The late promoter transcription accessory protein poses a mixed chemical problem: a strand edge that needs backbone hydrogen-bond partners, flanked by nonpolar patches and scattered charges. A binder has to pair with that edge while fitting the side chains around it.

Target sequence: MNEPMLAKFILSFLVDKEDYKELSQEQQELVFLTCRTIMTAIYNSIKYENVYPVIMCGDAEAKETILKAIQSVRDILPSVKKITVYTIQ

Starting minibinder, 92 residues: MELYKKLLLKLLRRVAKENPGDEPILKAIERVEKGLPLQILIWNPKSEEVQKLIDKILEEAKKYPNVIKAEAERRGGVTYYNIEIKPDKKKQ

Predicted complex (target, then binder):
Amino acid sequence: MNEPMLAKFILSFLVDKEDYKELSQEQQELVFLTCRTIMTAIYNSIKYENVYPVIMCGDAEAKETILKAIQSVRDILPSVKKITVYTIQ
Amino acid sequence: MELYKKLLLKLLRRVAKENPGDEPILKAIERVEKGLPLQILIWNPKSEEVQKLIDKILEEAKKYPNVIKAEAERRGGVTYYNIEIKPDKKKQ
Repeated sequence: MNEPMLAKFILSFLVDKEDYKELSQEQQELVFLTCRTIMTAIYNSIKYENVYPVIMCGDAEAKETILKAIQSVRDILPSVKKITVYTIQ
Repeated sequence: MELYKKLLLKLLRRVAKENPGDEPILKAIERVEKGLPLQILIWNPKSEEVQKLIDKILEEAKKYPNVIKAEAERRGGVTYYNIEIKPDKKKQ
């Protein structure tokens, strides 16, 4: 799976496809940055042996969204290792 | 121990306190202590105290060649941090 396809797949778990275009530019940038966070963690779990990627989120809703997206990618790409997500206030 | 590691452990212990019963954070703490590879991505921490701690971690970590990323980025009102640590290759 190449980067544009992976980004599109992760995005589908952050917003409904009909809703994305109706988001403000600011909201679209937020979704994109969240997708980038997930993609970076996934690539590092595949690319590097013995790396341990950890994600920390400022709120519980973001944590649950990121966990769900990561698990959905792991269901399709078994080489993606477990990626741990925490809250940090 | 290097200052950035001490500060990073302070952050990780705070995460452990805020996420009780989560065994994987203990693994991150162990990896810092043993000089093993670790990547930390931080999405929009809310408290100014945590933000200042992370800023200091990044400032100190940049001094070490095994820290290959120590970045902060702000987009759309959200702050994103990326810390990527490879094994310490310094042997005596």

All structures and outcomes here were predicted by a model, and none was measured.

Initially, the binder's first strand, including Q39 to W43, paired with the target between Y52 and G58. Its first helix covered target M56, Y86 and I88, its second lay by Y52, and its other strands faced the target helix carrying L33 and R36. Each step edited the current lead, meaning the best binder so far, in several places, so any single cause is an inference.

Step 1, E18D, K27E and I42V, was predicted to be tolerated, ranking about level. The smaller valine still reached target M56, and binder position 27 stayed against target Y52 despite its reversed charge. The edits were not kept.

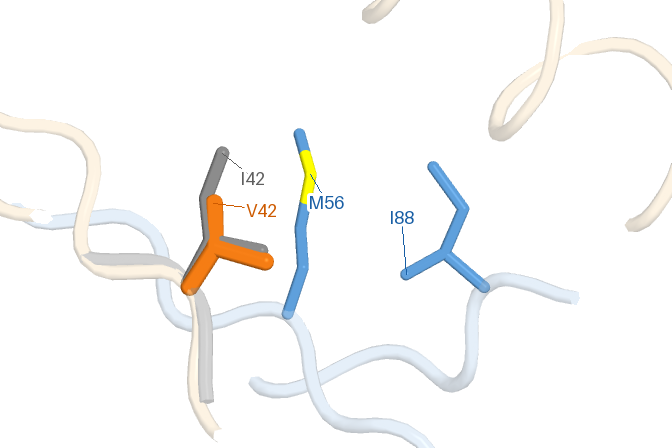
Binder I42V with target M56 and I88, showing the old side chain in gray, the new in orange and target residues in blue. Each close-up shows one of several predicted models, with close polar atoms joined by dashes; the description keeps to bonds found in a majority of the models.

Step 2 tried L11Y, R31E and N44L and ranked far lower, with no reliable binding pose. Binder L11 had nestled against target M56 and I88, where tyrosine may be too bulky, and glutamate cannot donate the hydrogen bond R31 gave to the target's N50 backbone.

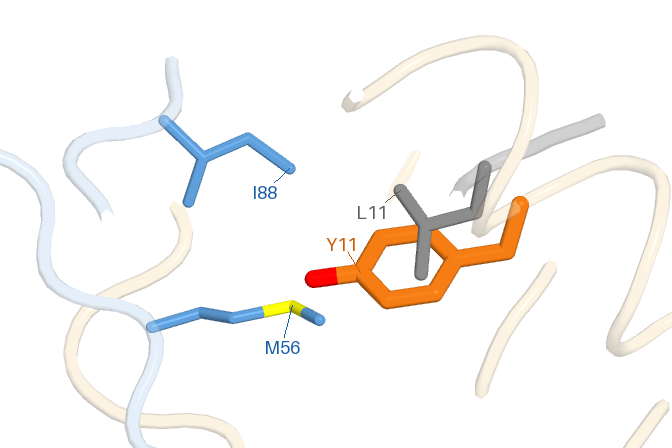
Binder L11Y with target M56 and I88.

In step 3, E18R, L41V, I42R and E73D were predicted to be very damaging, leaving the binder's placement uncertain. On the pairing strand, valine may underfill the space by target T37, T40, A41 and I55, while arginine would bring a charge against nonpolar M56.

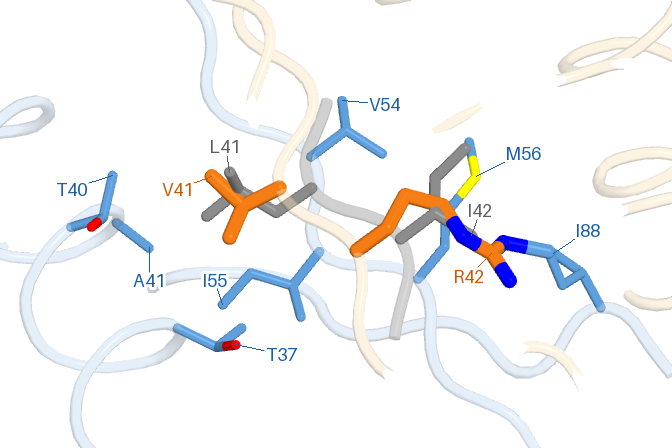
Binder L41V and I42R with target T37, T40, A41, I55 and M56.

A28T, P37A, I42V and P45H ranked lower in step 4. Binder position 28 traded target Y52 for V54, loop position 37 left target N50, and other Y52 contacts disappeared. I42V had been tolerated earlier, making the other edits likelier causes.

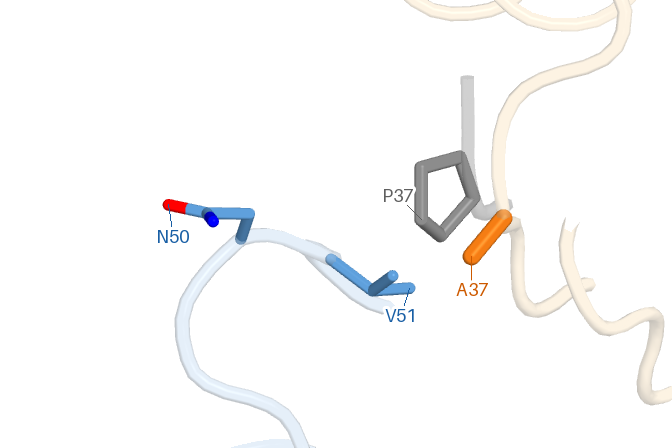
Binder P37A with target N50 and V51.

Step 5 combined D22Y, L38F and K46E and ranked far lower. The original residues had touched target Y86, Y52 and G58, respectively. Glutamate might repel nearby target D59, but no dependable pose emerged to check that.

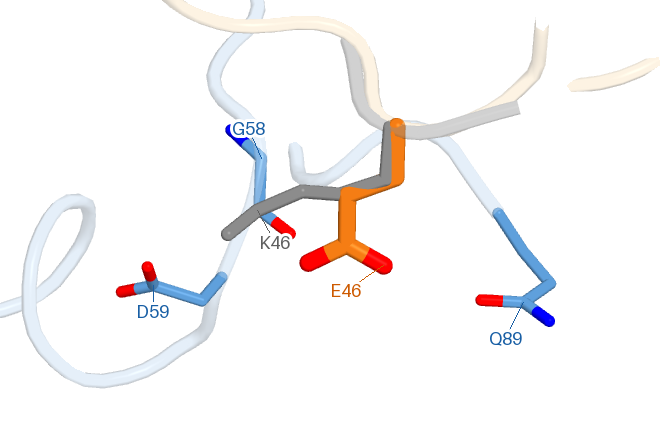
Binder K46E with target G58, D59 and Q89.

With K27E, R31Y, K46R and K86R, step 6 ranked about the same. Binder R46 gained a salt bridge to target D59 and binder R86 a hydrogen bond to target Y48, while the bond to target N50 was lost. These may have offset one another, and the starting design remained the current lead.

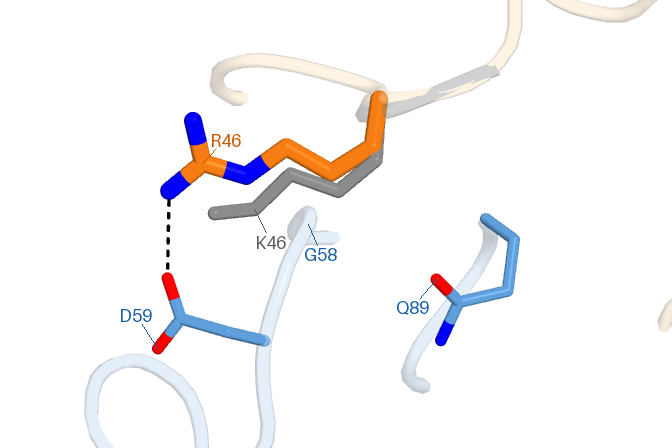
Binder K46R with target G58, D59 and Q89.

Step 7, L11V, K27I, A28E and V78I, was predicted to be severely damaging and gave no trustworthy complex. Valine may fall short of target M56 and I88, and glutamate may fit poorly where a small alanine had met target Y52.

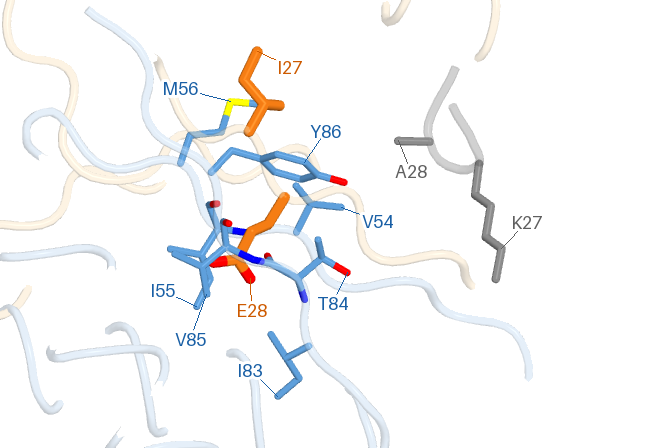
Binder A28E and K27I, laid onto the earlier design's pose, with target V54, M56, T84 and Y86.

R14I, P37L and K46Y ranked far lower in step 8. Binder position 14 let go of target I88, position 37 shifted from target N50 to V51, and several contacts with target Y52 vanished. The new tyrosine did hydrogen-bond to target D59, and the contacts leave the size of the drop unexplained.

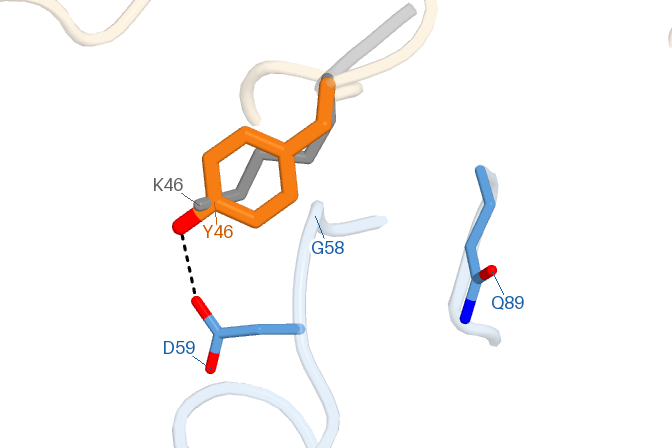
Binder K46Y with target G58, D59 and Q89.

Step 9 introduced E18D, N19L and Q39R, predicted to be strongly damaging. Arginine kept the hydrogen bond to target N44 but lost the glutamine's backbone pairing with target Y52 and V54, suggesting that this end of the shared sheet had frayed.

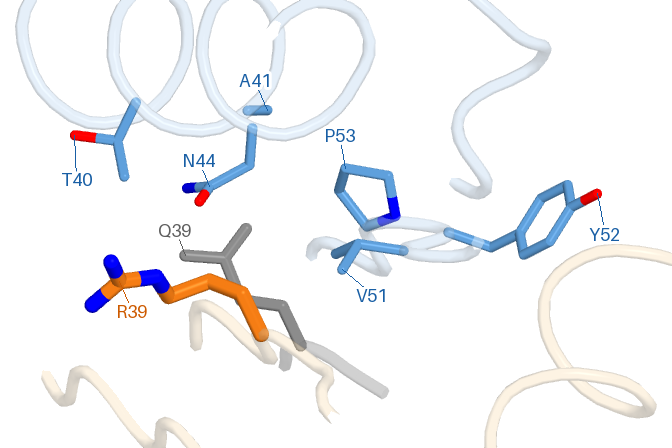
Binder Q39R with target N44, Y52 and P53.

Step 10 introduced R14A, P24W, A28P and L38N, predicted to be advantageous. In a binder loop, W24 spread across target Y52, K82 and T84, while binder P28 in the second helix met target V54. That nonpolar coverage may have outweighed the loss of other Y52 contacts and of the arginine's contact with target I88. All four edits entered the current lead.

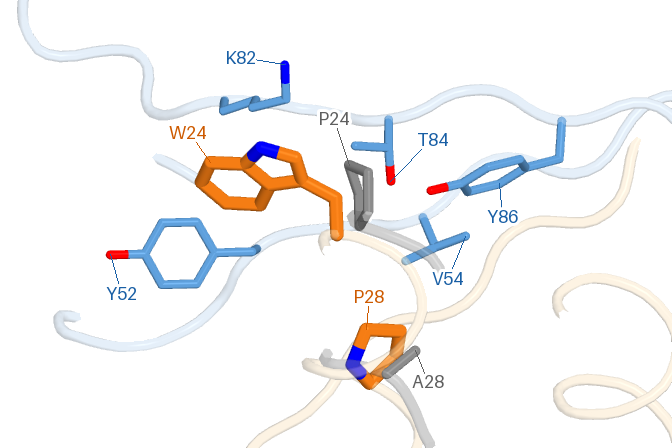
Binder P24W and A28P with target Y52, V54, K82 and T84.

In step 11, P37G, I40L and Y80H ranked far lower. On the binder's third strand, Y80 had spanned target L33, R36 and T37 and hydrogen-bonded to T40, whereas histidine engaged only T37. Leucine still met target M56, so the smaller ring or a looser glycine loop seems more suspect.

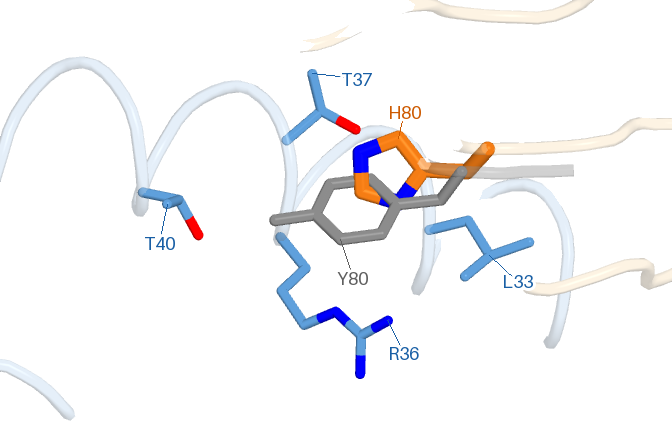
Binder Y80H with target L33, R36, T37 and T40.

L41Y, R75F and G76N, step 12, were predicted to be very damaging. Tyrosine kept the leucine's contacts and added a hydrogen bond to target N44, but binder I40 lost target M56, and binder E84 lost target N44 and Y48. The larger ring may have displaced its neighbors.

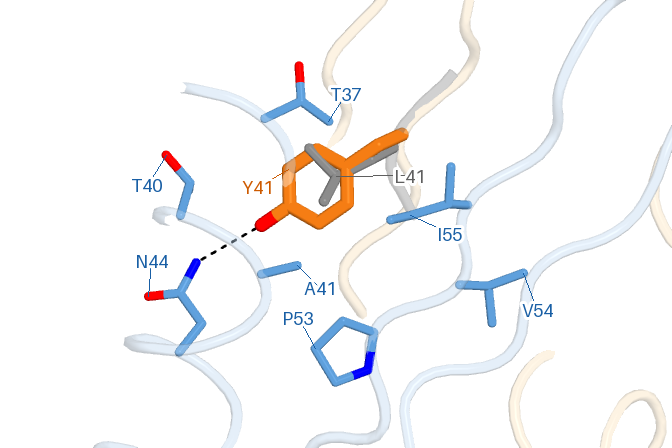
Binder L41Y with target T37, T40, A41, N44 and I55.

Step 13 tried W24P, W43V and R75V and ranked higher. Binder V43 settled against target L33 and C57, giving up the tryptophan's hydrogen bonds to T34 and G58 but still pairing with M56. R75V removed a positive charge near target R36, plausibly easing repulsion. Restoring proline surrendered the broad contact at binder position 24, so that tryptophan was dispensable here. This became the current lead.

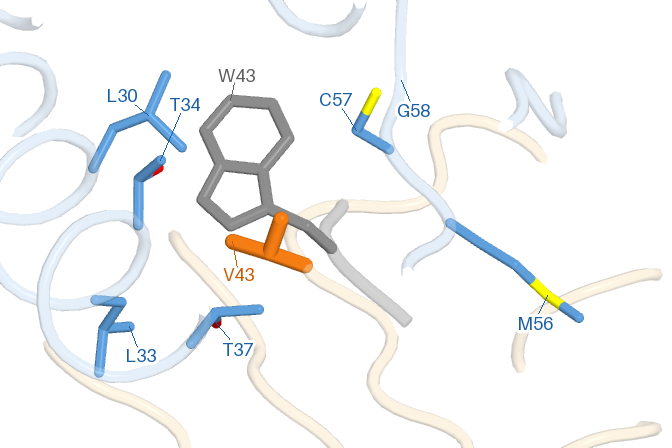
Binder W43V with target L30, L33, T34, M56 and C57.

With V15Y, E18K, E73Q and N82Q, step 14 ranked far lower. Binder E18 had by now been hydrogen-bonding to target T87 and Q89, and lysine held neither. E73Q reduced the salt bridge with target R36 to a hydrogen bond, and the tyrosine lacked the valine's contact with target Y86. Any of these could have contributed.

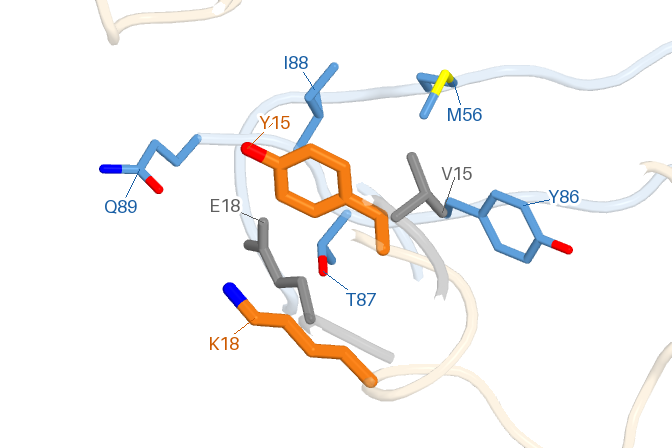
Binder V15Y and E18K with target M56, Y86, T87, I88 and Q89.

Step 15, L11E, A14G, E23K and R31Q, was predicted to be strongly damaging. Glutamate largely withdrew from nonpolar target M56 and I88, and E23K broke a salt bridge to target K82. Both are plausible causes, whereas glutamine preserved the hydrogen bond to the target's N50 backbone.

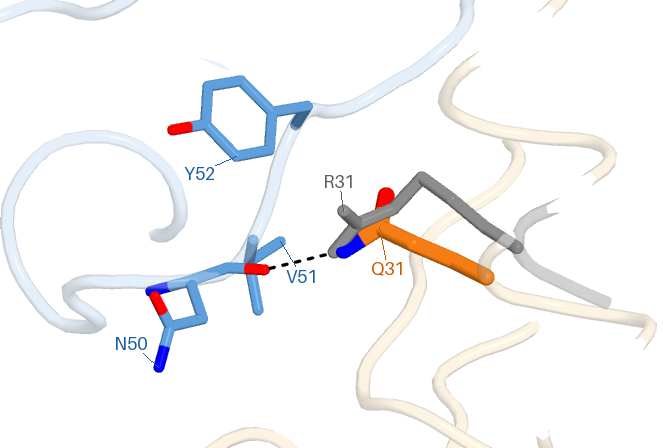
Binder R31Q with target N50, V51 and Y52.

R13K, P28A and V75K were predicted to be tolerated in step 16, leaving the current lead unchanged. Alanine only grazed target V54, and binder K75 kept target E29 but lost L33. Neither weakened contact seems essential, and a positive charge at 75 was apparently acceptable.

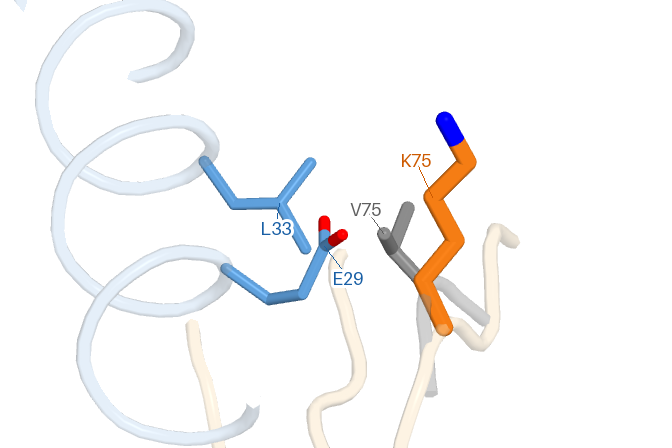
Binder V75K with target E29 and L33.

Step 17 combined P37S, V43Q and G76N and ranked far lower. Glutamine gained hydrogen bonds to target T34, T37 and G58 but left L33, and the binder lost its hydrogen bond to target N50 and salt bridge to D59. The new bonds may not have repaid the cost of burying an amide.

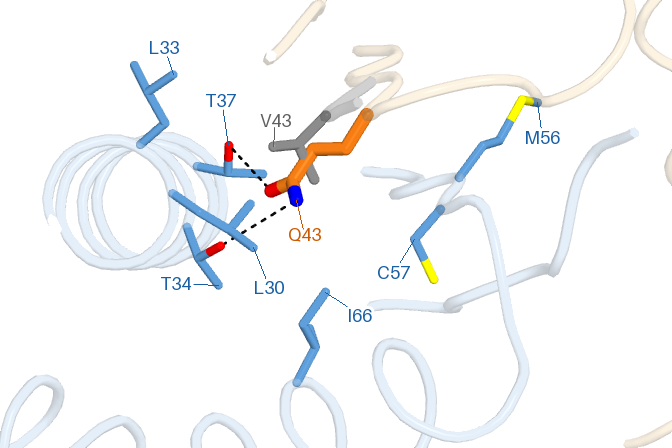
Binder V43Q with target L33, T34, T37, C57 and G58.

In step 18, A14R, V78R and N82K ranked lower. Binder V78 had covered target E29, L30 and L33; arginine kept only L30 and reached the backbone of E26. The other edited sites had little target contact, so lost nonpolar coverage is a reasonable guess.

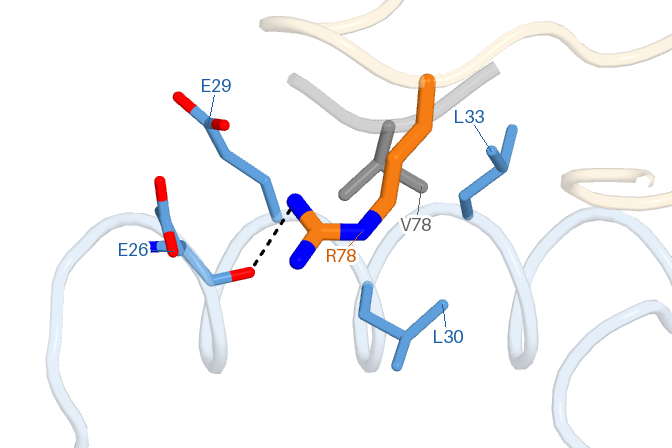
Binder V78R with target E26, E29, L30 and L33.

I40E, L41R and E73D, step 19, were predicted to be severely damaging, with no credible docked arrangement. Charges replaced the nonpolar strand residues beside target M56 and I55, where burial would probably be costly, and the shorter aspartate may not reach target R36.

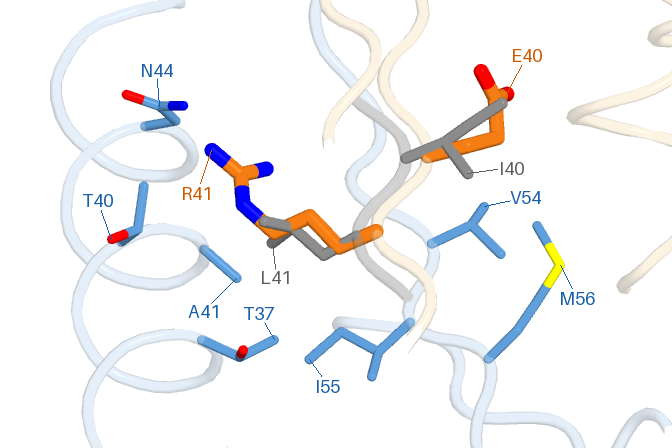
Binder L41R and I40E with target T37, T40, A41, I55 and M56.

The best design came from step 13 and ranked far higher than the start, with a confidently predicted interface. It carried R14A, A28P, L38N, W43V and R75V, position 24 having returned to proline.

Final sequence: MELYKKLLLKLLRAVAKENPGDEPILKPIERVEKGLPNQILIVNPKSEEVQKLIDKILEEAKKYPNVIKAEAERVGGVTYYNIEIKPDKKKQ

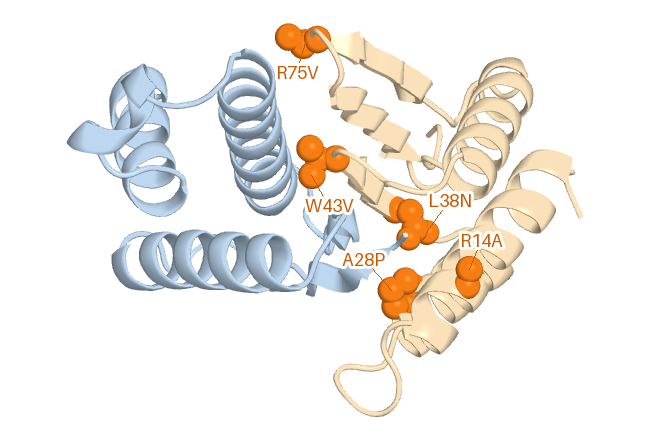
The final complex, with the target pale blue, the binder pale orange and side chains that differ from the start as orange spheres.

The predictions favor a binder strand paired with target V54 and M56, carrying glutamine at 39, leucine at 41 and aliphatic side chains at 40, 42 and 43. On one side, binder L11 and V15 supply nonpolar cover for target M56 and I88. On the other, compact V43 and V78 and aromatic Y80 cover the helix around target L33. At the rim, the favored pairs are binder E73 with target R36, E23 with target K82, E18 with target T87, and lysine or arginine at 46 with target D59.

Binder positions 27 and 75 look more forgiving. Although no edit was tested alone, the predictions argue against charges at binder positions 11, 40 to 42 and 78, resizing L11 or L41, reversing the paired rim charges, and trading nonpolar fit for extra hydrogen bonds.